A phenylalanine on a helix of SepF, the cell division protein of Actinomycetes, marked one end of this binding site, with several binder side chains gathered around it.

Target sequence: MSSPVRLPAEQEPYREPAVEPSRTADINRIIFITPKTFNEARSIGENFRDGFPVIINLSFMEHDHARRVVDFASGLIFGLNGSIEKVDNGVFLLSPHNVRVTTEDKQRIAEGFYNQS

Starting minibinder, 67 residues: PISIDFKKAREKFKKAKTVKEFMEVFQEQLDKIFDPVMYTDNPKADRLFKELLKVFKEEFKAFEARQ

Modelled complex:
Amino acid sequence: MSSPVRLPAEQEPYREPAVEPSRTADINRIIFITPKTFNEARSIGENFRDGFPVIINLSFMEHDHARRVVDFASGLIFGLNGSIEKVDNGVFLLSPHNVRVTTEDKQRIAEGFYNQS
Amino acid sequence: PISIDFKKAREKFKKAKTVKEFMEVFQEQLDKIFDPVMYTDNPKADRLFKELLKVFKEEFKAFEARQ
Repeated sequence: MSSPVRLPAEQEPYREPAVEPSRTADINRIIFITPKTFNEARSIGENFRDGFPVIINLSFMEHDHARRVVDFASGLIFGLNGSIEKVDNGVFLLSPHNVRVTTEDKQRIAEGFYNQS
Repeated sequence: PISIDFKKAREKFKKAKTVKEFMEVFQEQLDKIFDPVMYTDNPKADRLFKELLKVFKEEFKAFEARQ
């Protein structure tokens, strides 16, 4: 006579468990970098190592330099157990281990990127 | 036409013995999709990029475990 449908906890909208290690990034603590040269891309590693999510806008880089930045960023997440994802054409988000940028915030970043003047 | 054979990519990742070899596999696969991911609104390229990053992360964990 036990209640085999104690799945009501799973019927609620999903919430992150209290013990989940991941945290949601504050958009005001996300670092935005628009490198024009590979030397400017060095700050990506510095900020990411310091635990900040980093938005990289590669739209103004020459093709071969942009590719090197993506290779560098991919190797960086390799060594620090982070993630990289496309937010818009030429725009990538690097997230540190256990840090999440919400889908809503990614959409705001993509929309607002061209309106920040 | 762009495509990635993820079964073969995983096999190549599993064969990598060094970090350099592992990253070369990733770079080989990224070569196939970089331009459309970077410069165009190409849903197929974007899906392949997401899958490549997922495969890369999964295979990296296995690579670490066998080092």

The binder's second helix ran along the target from that residue, Phe78, past Arg67 to His63. Its third helix reached from the target's Phe78 to strands carrying Ile84, Lys86 and Phe92. However plausible, the structures and binding effects described here were predictions, never measurements.

Round 1 made V19F/F60I, in the second and third helices, where Val19 and Phe60 both touched the target's Phe78. With this pair, predicted association with the target seemed to improve, and the variant became the parent, the design to beat. Both new side chains met Phe78, and the binder's Phe63 joined them, suggesting a better-fitting hydrophobic cluster.

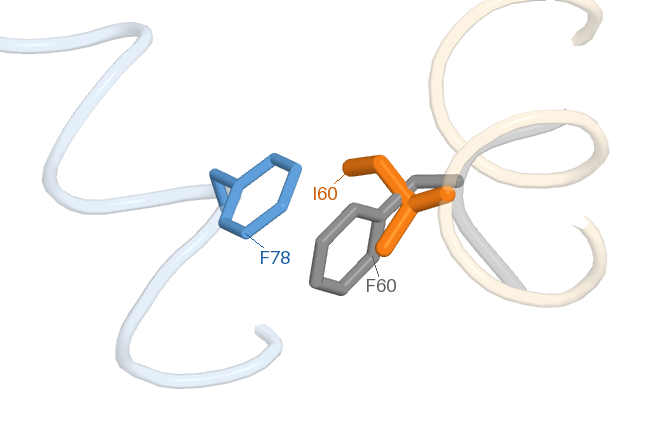
F60I beside the target's Phe78, with the old side chain gray, the new one orange and the target blue. Each close-up shows one of several predicted models, with close polar atoms joined by dashes; a bond that most other predictions lack is treated as absent in the text.

Round 2 applied I60F alone, to the isoleucine resting against the target's Phe78. With it in place, the modelled binder appeared to underperform the parent. Phe60 still reached Phe78, but the binder's Phe22 and Phe63 lost that ring, and its Met23 left the target's Ser74. Alongside Phe19, the smaller isoleucine probably gave its neighbours room to pack.

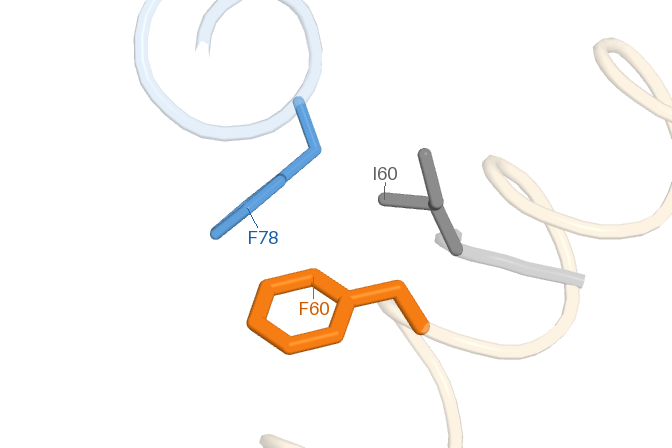
I60F beside the target's Phe78.

Round 3 introduced D31Y in the second helix, where Asp31 formed a salt bridge with the target's Arg67. With tyrosine, the design ranked far below the parent as a predicted binder. It could not be placed reliably on the target, plausibly because a bulky neutral ring could not replace the charge pair.

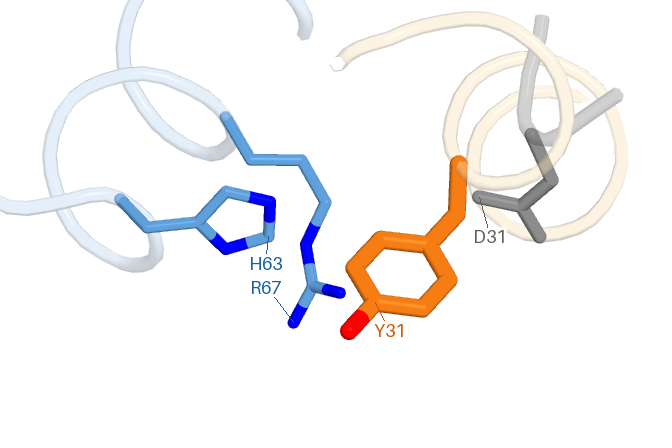
D31Y with the target's His63 and Arg67.

Round 4 tested F49S in the third helix, where Phe49 lay against the target's Lys86 and Phe92. With serine, computed association seemed to deteriorate sharply, and no dependable binding arrangement emerged. A small polar side chain presumably left the hydrophobic surface of these strands uncovered.

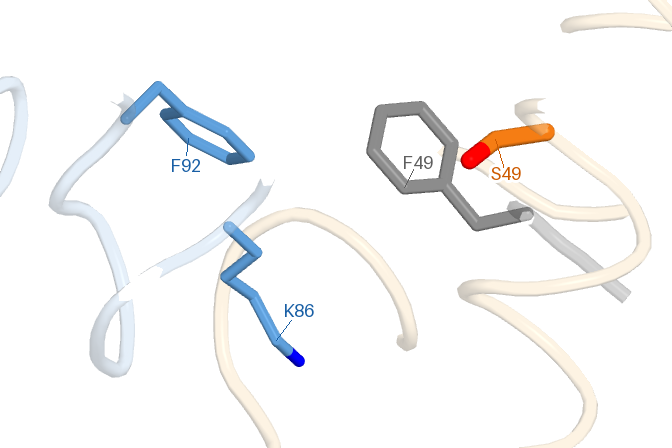
F49S with the target's Lys86 and Phe92.

Round 5 made F19M/D35Q, toward opposite ends of the second helix. Phe19 had touched the target's Phe78, and Asp35 had hydrogen-bonded to its His63. With both mutations in place, the binder was predicted to underperform the parent badly. Its position became uncertain, so the loss of the ring and the loss of the charge both remained possible causes.

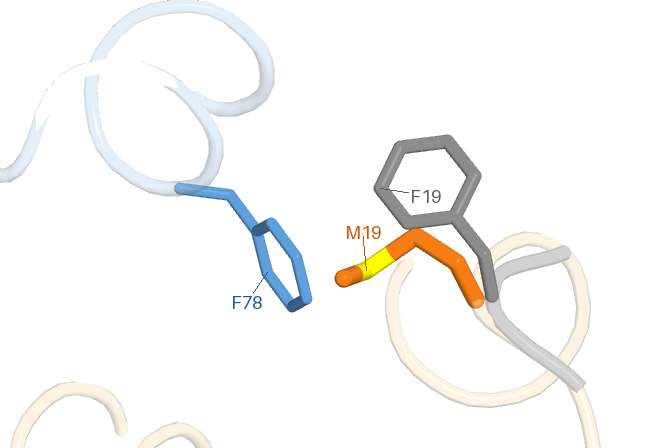
F19M near the target's Phe78, with the variant laid onto the parent's pose.

Round 6 combined L30F/F49Y. Leu30, in the second helix, had rested on the target's Arg67, and Phe49 on its Lys86 and Phe92. With these mutations, the design fell far below the parent in predicted binding. Yet those contacts survived, and Phe30 also reached the target's Val70. The contacts did not explain the drop, though crowding or a poorly accommodated hydroxyl might have contributed.

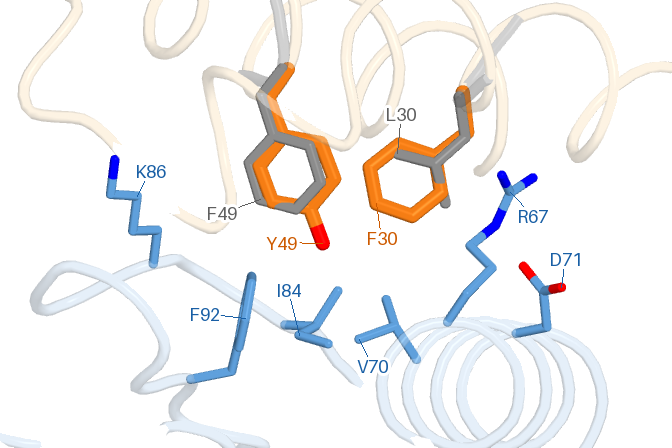
L30F/F49Y among the target's Arg67, Val70, Lys86 and Phe92.

Round 7 tried M23V/D46R. Met23, in the second helix, had covered the target's Ser74 and Phe78, while Asp46, in the third, formed a salt bridge with its Lys86. With this pair, modelled association seemed to weaken greatly. Val23 made no consistent contact, Arg46 put a positive charge near the lysine, and the binder's Phe56 and Phe63 lost Ser74 and Phe78, respectively. Repulsion and thinner packing were both plausible causes.

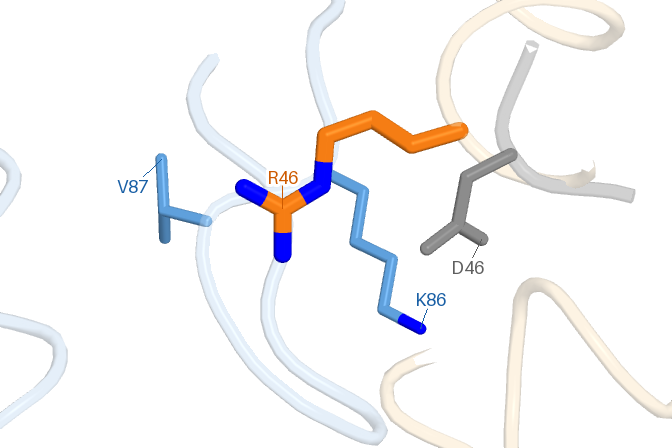
D46R with the target's Lys86 and Val87.

Round 8 made Y39H/T40L, where the second helix gave way to a loop. Tyr39 had leaned on the target's His63, and Thr40 had a backbone hydrogen bond with its Lys86. With both in place, the modelled binder appeared to trail the parent by a wide margin. No trustworthy complex emerged to show which mutation mattered.

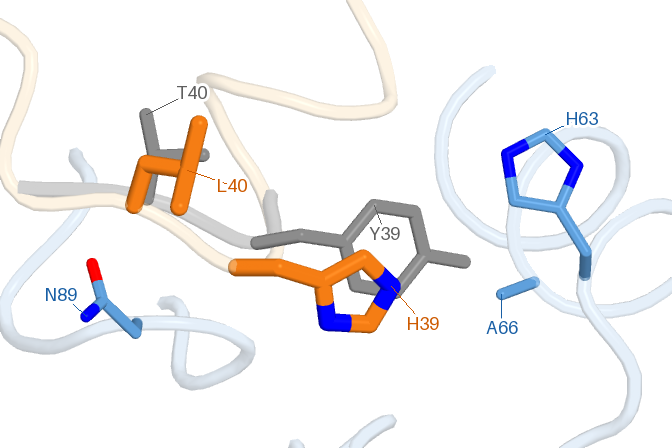
Y39H/T40L with the target's His63, Ala66 and Asn89.

Round 9 applied D46W to the aspartate paired with the target's Lys86. With tryptophan, the design ranked far below the parent in computed binding. Trp46 spread over the target's Ile84, Glu85, Lys86 and Phe92, while the binder's Phe49 shifted from Phe92 to Ile84. Farther off, the binder's Lys57 gained a hydrogen bond to the target's Asn81, but binder residues Phe22 and Met23 lost contacts. The large ring probably disturbed the wider fit.

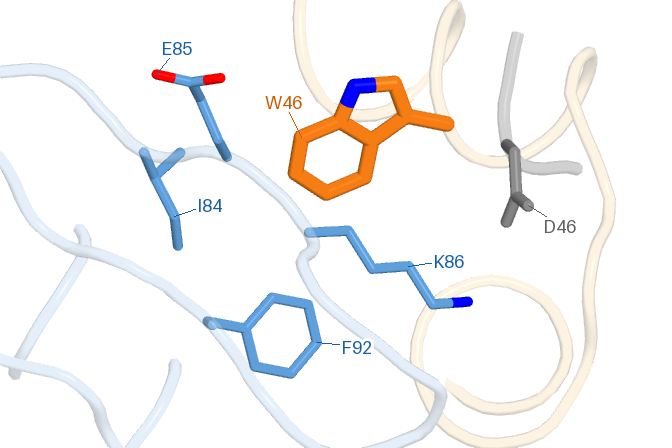
D46W with the target's Ile84, Glu85, Lys86 and Phe92.

Round 10 tested D46N at the same salt bridge to the target's Lys86. With asparagine, predicted association seemed to improve, and the mutation was carried forward. Asn46 stayed against the lysine and hydrogen-bonded to it. A neutral amide may have preserved the polar pairing while costing less to withdraw from water.

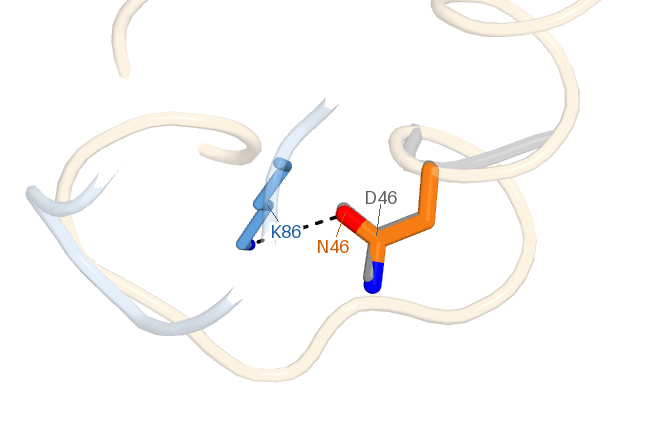
D46N beside the target's Lys86.

Round 11 repeated I60F in this new parent, where Ile60 still touched the target's Phe78. With it in place, the binder was predicted to underperform the parent severely. Phe60 kept that contact, but the binder's Phe22 lost it, and its Phe56 and Lys57 left the target's Ile77. Once more, the ring seemed to displace its neighbours.

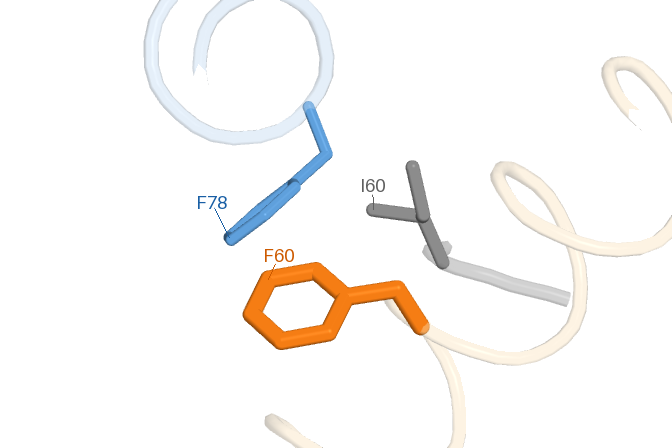
I60F next to the target's Phe78.

Round 12 combined Q27Y/I60L. Gln27, in the second helix, had touched the target's Asp71 and made a backbone hydrogen bond with its Arg67, while Ile60 met its Phe78. With these mutations, the design stood far below the parent in expected binding. Both replacements kept those contacts, but the binder's Phe22 and Met23 lost Phe78, and Met23 also left the target's Ser74. Either new shape could have loosened the cluster.

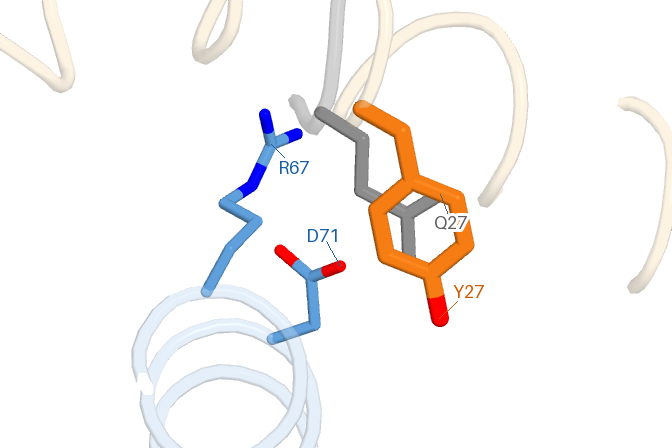
Q27Y with the target's Arg67 and Asp71.

Round 13 introduced V37Y/D41T. Val37, late in the second helix, had sat against the target's Phe92 with a backbone hydrogen bond to its Lys86, while Asp41, in the loop, only grazed the target's Asn89. With this pair, computed association seemed to deteriorate steeply, leaving the binder's placement unresolved. Tyrosine may have been too large, although the loop mutation could not be excluded.

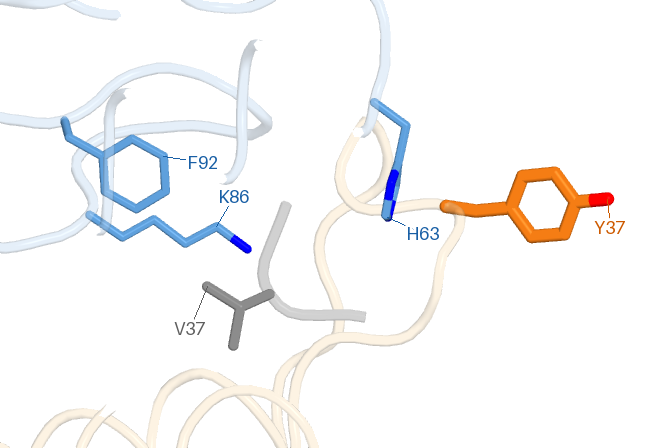
V37Y near the target's His63, Lys86 and Phe92, with the variant laid onto the parent's pose.

Round 14 made M38L/N46D. Met38, near the end of the second helix, had nestled among the target's Leu58, Gly90 and Phe92, and Asn46 had hydrogen-bonded to its Lys86. With both mutations in place, the modelled binder appeared to lag far behind the parent. Leu38 kept Leu58 and a backbone hydrogen bond with Gly90 but no longer packed against Gly90 or Phe92, perhaps for lack of reach. Asp46 restored the salt bridge, already the less favoured option, so leucine could not take all the blame.

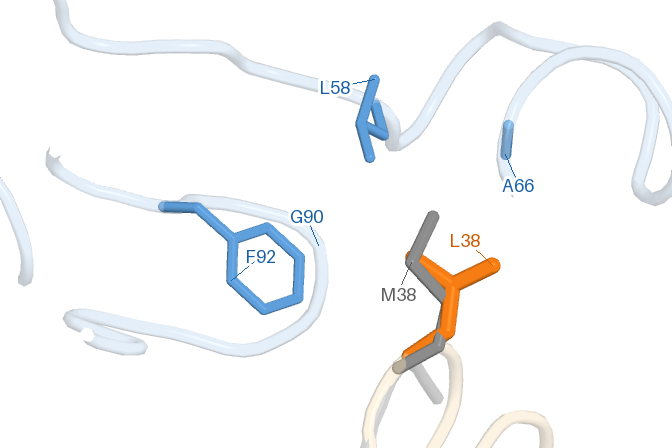
M38L with the target's Leu58, Ala66, Gly90 and Phe92.

Round 15 tried F56G in the third helix, where Phe56 lay over the target's Ser74 and Ile77. With glycine, the design ranked above the parent as a predicted binder and replaced it. Gly56 only brushed the target's Phe78, and the binder's Lys57 and Phe63 lost their contacts with Ile77 and Phe78, respectively. However, its Phe19 and Met23 gained the target's Gly75, and its Phe26 reached Phe78. Although glycine usually destabilises helices, removing the ring apparently let the second helix settle closer.

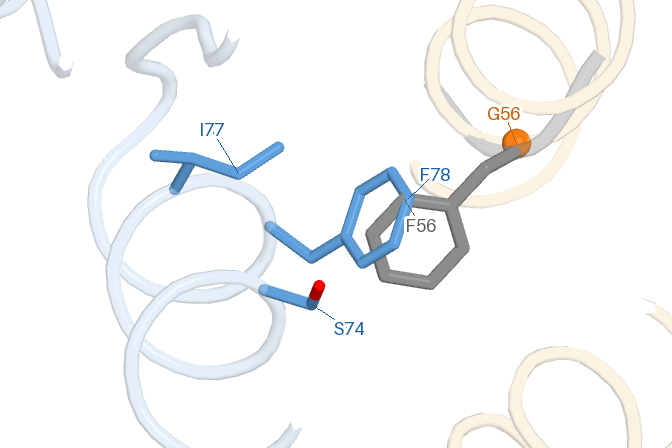
F56G with the target's Ser74, Ile77 and Phe78.

Round 16 applied V37I to the valine that met the target's Lys86 and Phe92. With isoleucine, predicted association seemed to hold, and the parent was retained. Ile37 made the same contacts, suggesting that an extra carbon was tolerated but added little.

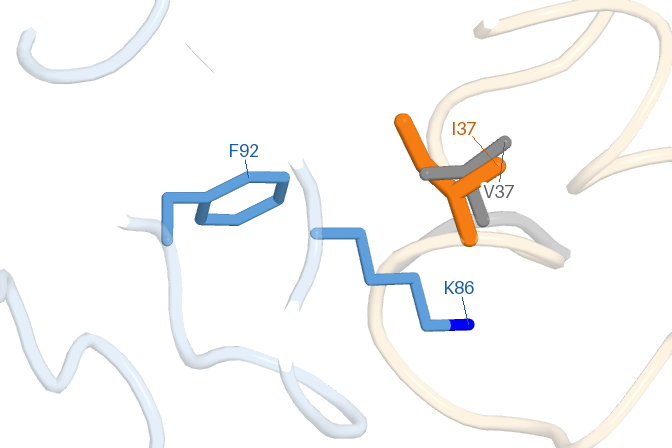
V37I with the target's Lys86 and Phe92.

The best design overall came from round 15 and carried V19F/D46N/F56G/F60I. It ranked far above the start in predicted binding, with a confidently modelled interface.

Final sequence: PISIDFKKAREKFKKAKTFKEFMEVFQEQLDKIFDPVMYTDNPKANRLFKELLKVGKEEIKAFEARQ

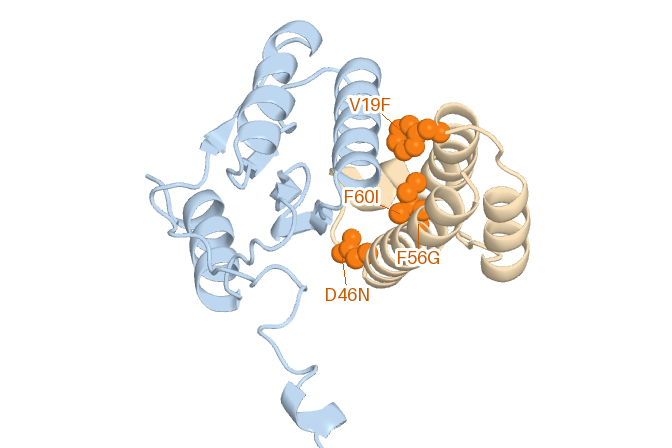
The final complex, with the target pale blue, the binder pale orange and side chains that differ from the start as orange spheres.

Taken together, the predictions favoured a snug, uncrowded hydrophobic cluster around the target's Phe78, built from the binder's Phe19, Phe22, Met23, Phe26 and Ile60, with glycine at 56 apparently making room. Toward the target's Arg67, they favoured an acidic Asp31 on the binder. Binder residues Gln27, Leu30, Phe34, Asp35 and Tyr39 also lined that target helix, though none was varied alone. Over the target's Lys86 and Phe92, the preferred binder residues were an aromatic Phe49, a small neutral Asn46, valine or isoleucine at 37, and probably a flexible Met38.

On the binder, the predictions argued against phenylalanine at 60, tyrosine at 31, serine at 49 and tryptophan at 46. Paired mutations also cast suspicion on a positive charge at 46 and a large ring at 37. Above all, they discouraged added bulk that cost neighbouring side chains their hold on the target's Phe78.